The target is putative neurotoxin LTDF 15-01 from Dolomedes fimbriatus, or possibly one domain of it: MLQTLYISLFFGCTFLLLDTNAYTYIQPLNTESGFCEGPGFKVAVGEEGYSTDESCEKILCHHGSREVFGCGKVIPPSDPQCHMVRESGHHPDCCLQVRCT

The starting design is a 90-residue minibinder: EIIKKFIIIFIIKKRLRRALRRSRRRRHGKNHGKRYIEITMKAPPMSAAFLRRMLRELRRFLEENGVNPKLLKIEQDDPNTLTIRAILEN

In silico complex, binder last:
Amino acid sequence: MLQTLYISLFFGCTFLLLDTNAYTYIQPLNTESGFCEGPGFKVAVGEEGYSTDESCEKILCHHGSREVFGCGKVIPPSDPQCHMVRESGHHPDCCLQVRCT
Amino acid sequence: EIIKKFIIIFIIKKRLRRALRRSRRRRHGKNHGKRYIEITMKAPPMSAAFLRRMLRELRRFLEENGVNPKLLKIEQDDPNTLTIRAILEN
């Protein structure tokens, strides 16, 4: 019982923990308007915001640049009780995730 | 776990310094067009928080070496592979 539960929890947690593929980047921008703005985003300097396009990105606006955080890749699960889901909302909820029942 | 991740940052900084040194040698007789540095290495899966920390550390390191990249990106397309890309201008 306990050893079987441990093995099951380990595999379950491993699947959740393996969803760590992500990307982040920093990009210089002109912020003289007081904003980091472009296609699919407008964020005031010193604040954080989210993309309005399908990229599902979180944006931190700094003076003269932005930091962007994106979703990790999700490998389709082999377990038939697991499936891929994407919830509405902002990063990270809009990222593709593996959910098991 | 944390010690391994800081060692990875140290290794990346060494590789970046080496790549910058090679890039500067090429300038003496070559085109000064867009340059691209890419570092790929094996690494354990990393949290988004640690990738953010790594991004900021690497940006600071590049600035200390006189480099202001057009883009600095860190990604793990594969859970056992870490890729750093820097797009240099001029």

The site centers on the target's strand from Y23 to P28 and the loop before it. The binder's second strand runs alongside, with L72, I74 and Q76 making backbone hydrogen bonds to target I26, T24 and A22. From the binder's second helix, L55 and R59 lie against the same target strand, while R52 and R56 reach target F69 and E67. Both chains have a K73, and the target's pairs with binder D77.

All structures and outcomes here are computed, and none comes from an assay. Mutations are always in the binder, and each variant is compared with the baseline, the best design up to that point.

The first variant, R52W, L55Y, Q76L and D77T, is predicted to bind far worse. It has no reliable pose, so any explanation rests on the old contacts. L55 sits among target T24, Y25, I26 and E67, where tyrosine may be too bulky, and threonine cannot keep D77's salt bridge to target K73.

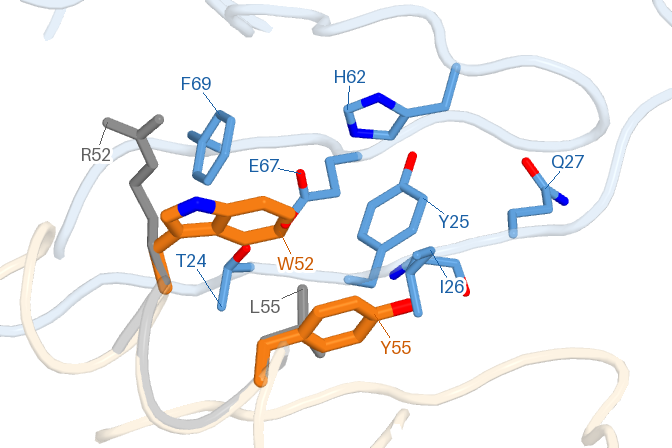
R52W and L55Y laid onto the baseline pose near target T24 to I26, E67 and F69, with old side chains gray, new ones orange and target residues blue. These views use one predicted model apiece and draw its polar contacts as dashes; the text goes by what most predictions agree on, which may be fewer bonds.

R56S, L71M and L72M together are also predicted to bind far worse, and the complex is left uncertain. Serine is too short and lacks the charge to replace R56's salt bridge with target E67. The flexible methionines may also fit target Y25 and I26 less snugly than the leucines do.

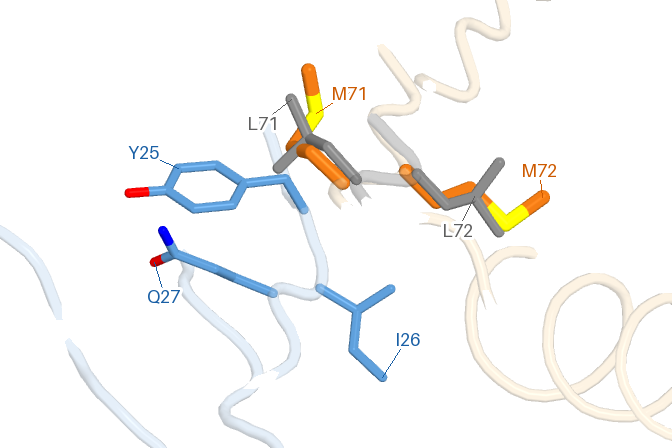
L71M and L72M beside target Y25, I26 and Q27.

With L51F, L55H and L71F, predicted binding is much worse. No dependable placement emerges. Position 51 only grazes target A22 and T24, but L55 and L71 both touch target Y25, and putting rigid rings at all these positions could crowd the strand.

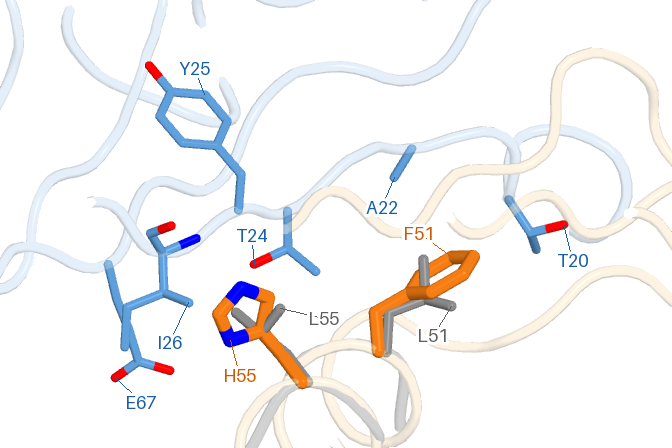
L51F and L55H overlaid on the baseline pose near target A22, T24, Y25 and I26.

A variant with L55E, L72R and P79E is predicted to bind far worse. Both leucines lie against target I26, so their replacements bring charge to a nonpolar patch, and E55 would also sit near the like charge of target E67. These are plausible costs, though there is no firm pose to check them against.

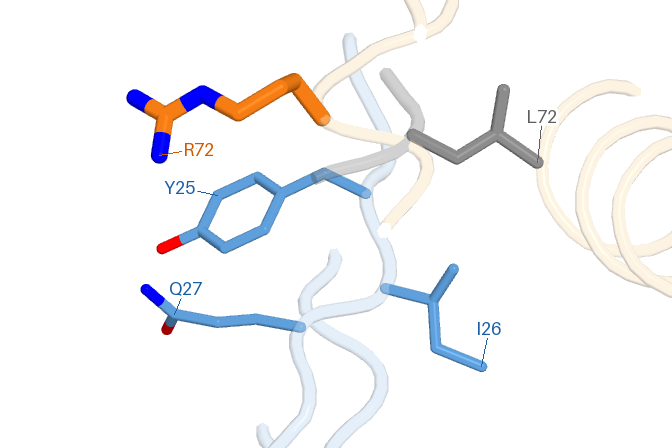
L72R overlaid on the baseline pose beside target Y25, I26 and Q27.

Combining P45L, L51F, R56K and K73R gives a design predicted to bind worse. L45 gains contact with target T20, F51 settles against target A22 and T24, and R73 keeps the contacts with target Y23 and Y25. However, K56 no longer holds target E67. Lysine has arginine's charge but less reach, and the lost salt bridge may outweigh the added packing.

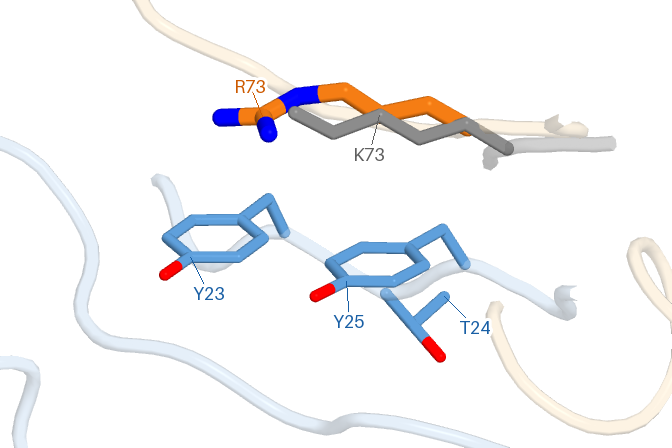
K73R next to target Y23, T24 and Y25.

L55T, P69I, K73F and P79D are likewise predicted to bind worse. F73 still lies on the target's Y23 and Y25, but the smaller T55 touches only target I26, and binder L72 loses its packing there. A new hydrogen bond from binder D78 to the backbone of target I75 apparently does not make up for the thinner central contact.

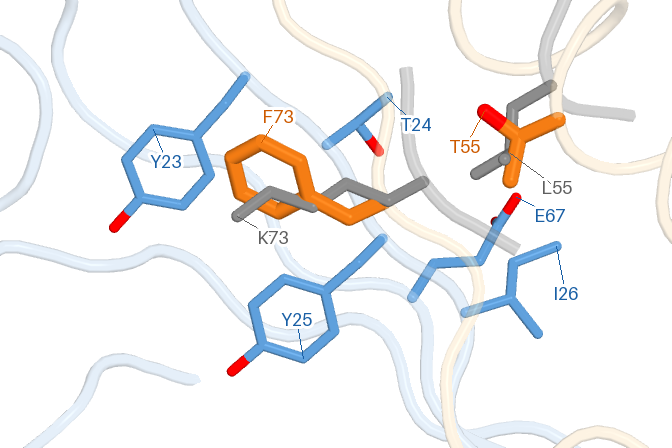
L55T and K73F with target Y23 to I26 and E67.

For R59F, L72I and I74P, the prediction is far worse binding. The binder has no settled position. Proline lacks a backbone amide hydrogen and suits a strand poorly, so it probably disrupts the pairing of position 74 with target T24. Phenylalanine also cannot make R59's hydrogen bond to target S65.

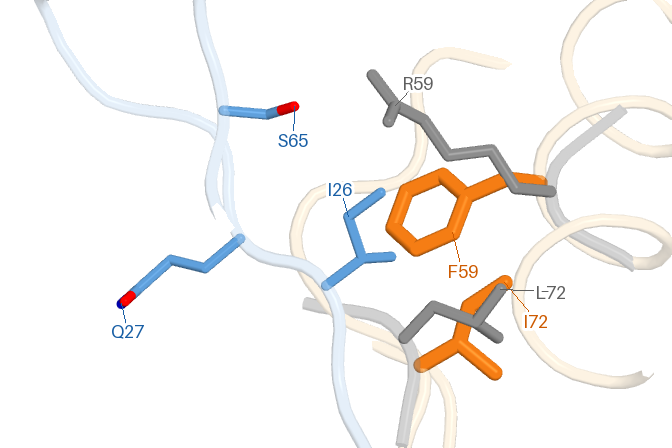
R59F and L72I overlaid on the baseline pose near target I26, Q27 and S65.

The set R52K, L55K, E75I and D78K is predicted to bind far worse, again without a trustworthy complex. K55 puts a charge where leucine covers the target strand. Removing the acids at 75 and 78 also makes this part of the binder more positive, which may be unwelcome near target K73.

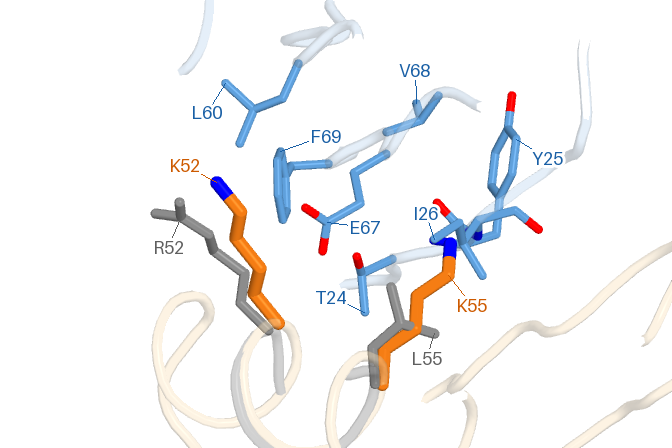
R52K and L55K overlaid on the baseline pose near target T24 to I26, E67 and F69.

P45K, R52M, L55A and K73L make predicted binding much worse. The pose is unresolved, but alanine is unlikely to fill the space L55 occupies against target T24, Y25 and I26. The side chains that meet target F69 and Y23 change as well, so the loss cannot be assigned to one position.

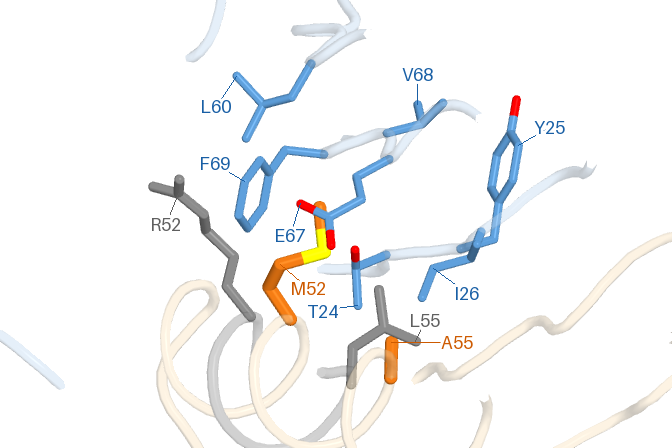
R52M and L55A with target T24 to I26, L60, E67 and F69.

Next come K70L, L72I and E75P, which are predicted to bind far worse. All lie in the binder's pairing strand, and no clear pose survives. E75 rests on target Y23, between residues that bond to the target's backbone, so a proline here probably distorts the pairing.

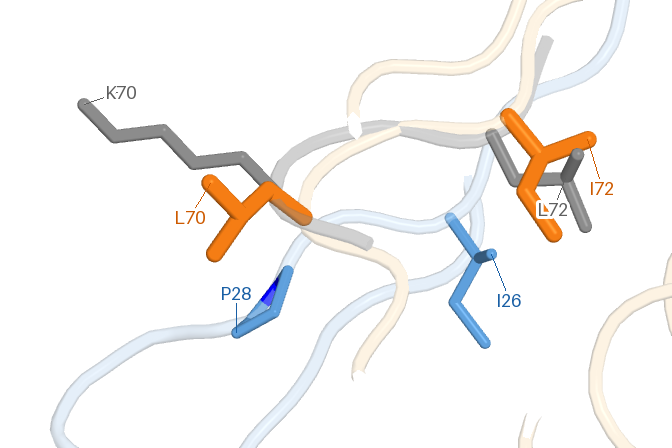
K70L and L72I overlaid on the baseline pose beside target I26 and P28.

The variant carrying L55F, R56K and R59I is predicted to bind far worse and cannot be placed with confidence. Isoleucine cannot hydrogen bond to target S65, K56 may again fall short of target E67, and phenylalanine may fit poorly in the space leucine fills at 55.

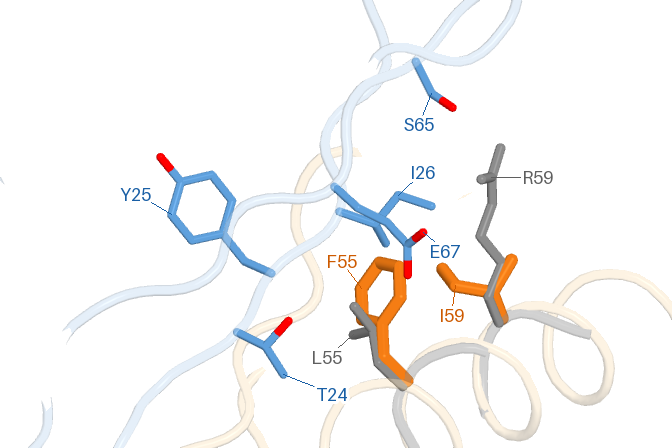
L55F and R59I overlaid on the baseline pose near target T24 to I26, S65 and E67.

With H28N, R59Y and D78P, the design is predicted to bind better. Y59 gives up the hydrogen bond to target S65 but keeps contact with target I26, a good nonpolar partner for a ring. Whereas D78 only brushes target N21, P78 rests against target K73 and I75, and it may stiffen its loop. N28 makes no lasting contact. Elsewhere, binder R52 and E75 gain salt bridges to target E67 and K73 respectively, and binder Q76 bonds to the backbone of target N21. The gain belongs to the mutations as a group, and all are carried into the new baseline.

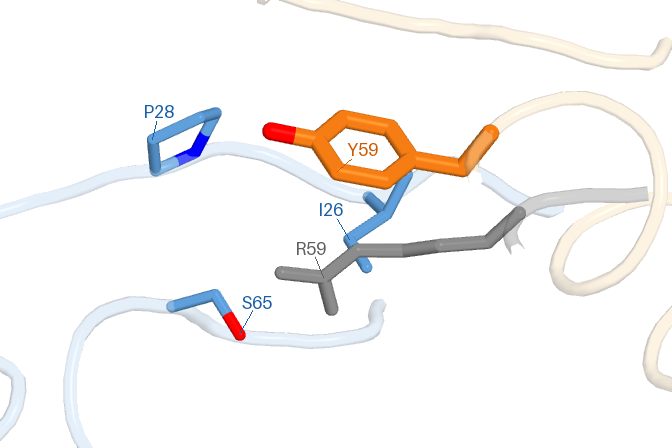
R59Y beside target I26, P28 and S65.

On this baseline, S47G, A49G, R56P and K70R are predicted to bind worse. P56 cannot form the salt bridge to target E67, and binder R52 loses its bridge too. Binder A48 and Q76 also lose contacts with target N21. Proline and glycine both tend to destabilize helices, which may explain why the losses spread. R70, like the lysine before it, only skims target Q27 and P28.

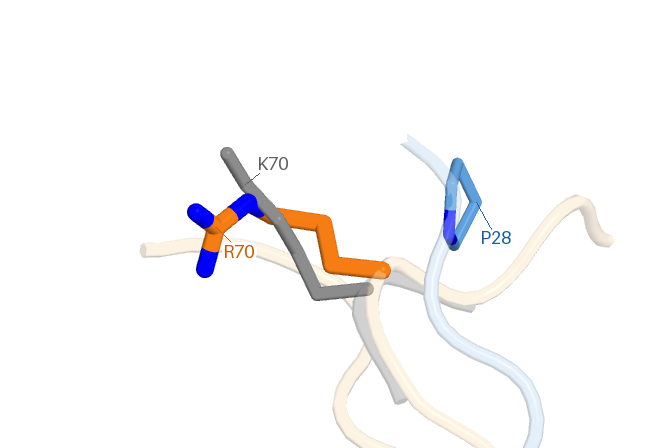
K70R near target P28, with the old binder laid onto the new pose.

L51E, L55Q and I74L yield far worse predicted binding. No convincing complex forms. Glutamine puts a polar amide where L55 covers target T24, Y25 and I26. Leucine could keep the backbone bond from 74 to target T24, but it favors strands less than isoleucine does.

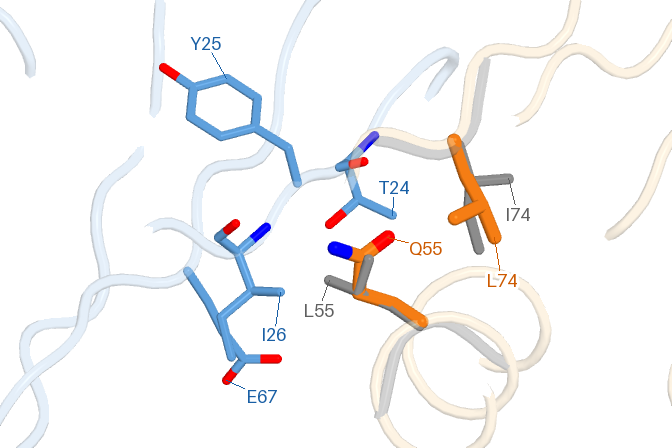
L55Q and I74L overlaid on the baseline pose near target T24 to I26 and E67.

The variant with K30H, L55T and P78S is predicted to bind about as well as the baseline, which stays in place. Position 30 is off the interface. S78 loses proline's contacts with target K73 and I75, and binder Q76 and D77 loosen their hold nearby. This time, though, T55 touches target Y25 as well as I26 and hydrogen bonds to target T24. That bond may offset the losses, and it suggests that threonine's fit depends on its surroundings.

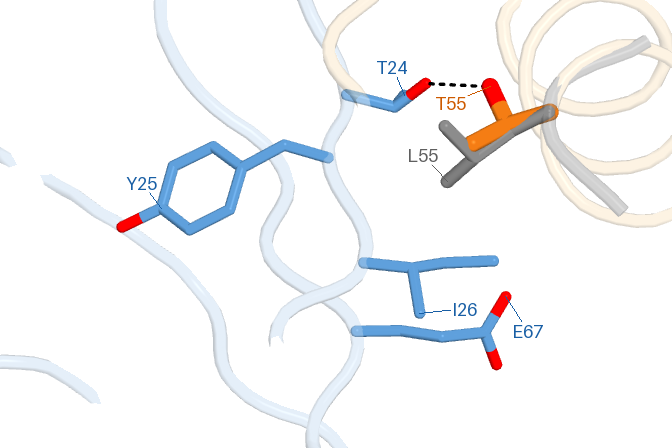
L55T with target T24, Y25, I26 and E67.

Predicted binding is far worse with L51E, K70R, L72S and P78A. The pose is too uncertain to read. L72 bonds to target I26 through its backbone, as serine could, so its side chain may matter for holding the strand in place. Alanine also offers less surface than P78 to target K73 and I75.

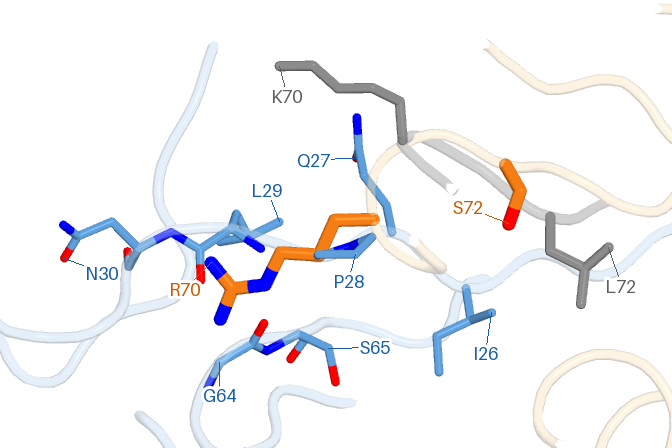
K70R and L72S overlaid on the baseline pose near target I26, Q27 and P28.

A49R, L55A, Y59R and P78L are predicted to bind far worse. A55 keeps target I26 but loses T24 and Y25, and L78 leaves target K73 and I75, only just reaching T20. The restored R59 touches target I26 without regaining its bond to S65. R49 finds no partner, and binder A48 loses target N21. Thinner packing at both the center and the edge is the likely cause.

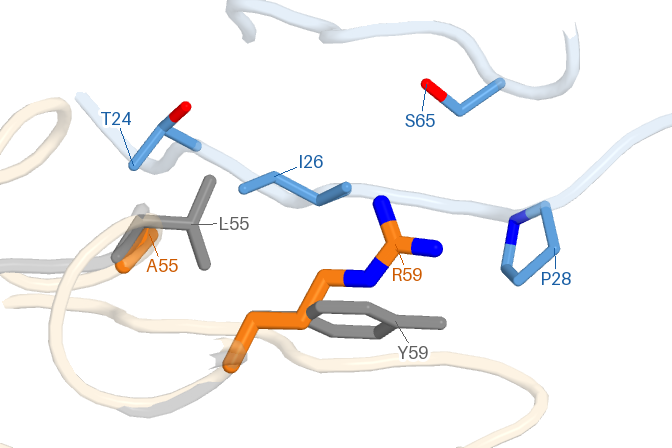
L55A and Y59R near target T24, I26, P28 and S65, with the old binder laid onto the new pose.

Together, S23V, L51N, L71E and P79D are predicted to bind better, and they become part of the baseline. E71 lies against target Y25 as leucine did, N51 only grazes target T24, and V23 and D79 make no lasting contact. Binder A48 and Q76 even lose contacts with target N21, so the contacts do not explain the gain. Replacing partly exposed leucines with polar residues may suit the binder's own fold.

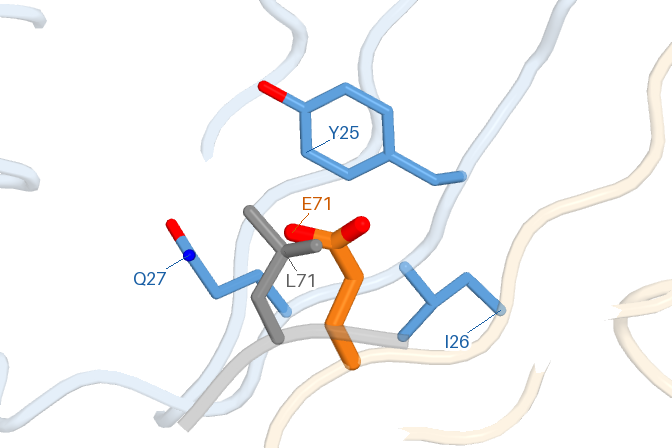
L71E beside target Y25, I26 and Q27.

L20A, N51L and L72V are predicted to bind worse. V72 keeps the backbone bond to target I26, L51 brushes target A22 and T24, and position 20 stays off the interface. Binder E71 actually gains a hydrogen bond to target Q27. The contacts give no clear reason for the decline, although the smaller side chains at 20 and 72 could weaken the binder's internal packing.

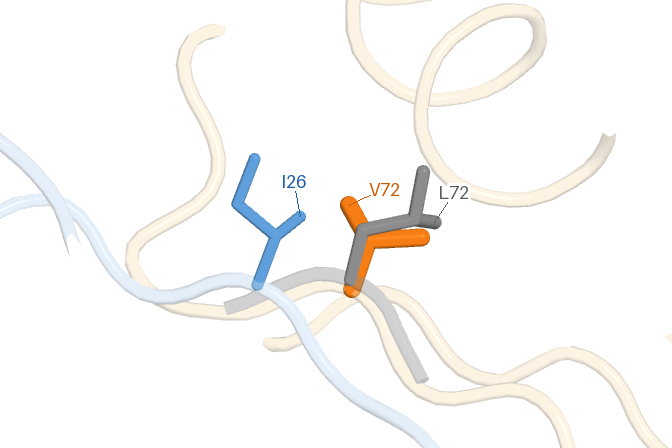
L72V next to target I26.

The best design overall carries S23V, H28N, L51N, R59Y, L71E, D78P and P79D. It has a confidently modelled interface and is predicted to bind far better than the start: EIIKKFIIIFIIKKRLRRALRRVRRRRNGKNHGKRYIEITMKAPPMSAAFNRRMLRELYRFLEENGVNPKELKIEQDPDNTLTIRAILEN

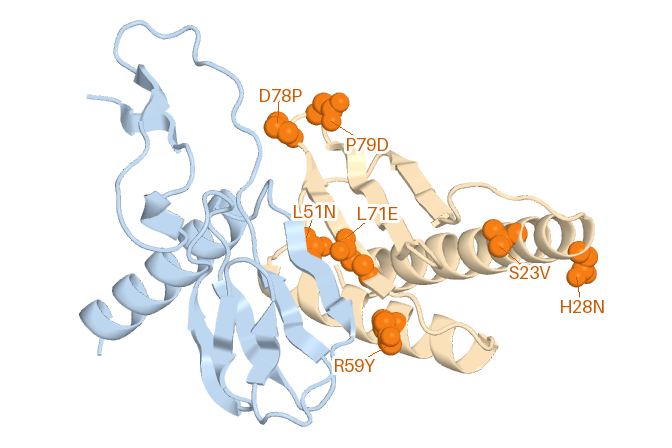
The whole final complex, with the target pale blue, the binder pale orange and side chains that differ from the start as orange spheres.

For this target, the predictions favor a binder strand that pairs through positions 72, 74 and 76 with target I26, T24 and A22. Leucine is preferred at 72, where every variant with a replacement fares worse, though none changes it alone. Side chains with long aliphatic stems, binder E71, K73 and E75, lie over target Y25 and Y23. Binder E75 and D77 supply acids for target K73, and the compact P78 rests against target N21, K73 and I75.

On the helix, the predictions favor leucine at 55 to cover target T24, Y25 and I26, with threonine tolerated in one setting. They favor arginines at 52 and 56 for target E67, with R52 also meeting F69, and tyrosine at 59 over target I26 and P28. Position 51 can be a small polar residue. Because mutations always come in groups, each preference is an inference. The changes to avoid on this evidence are proline within the pairing strand or at 56, loss of the arginines facing target E67, and charged, aromatic or very small side chains at 55.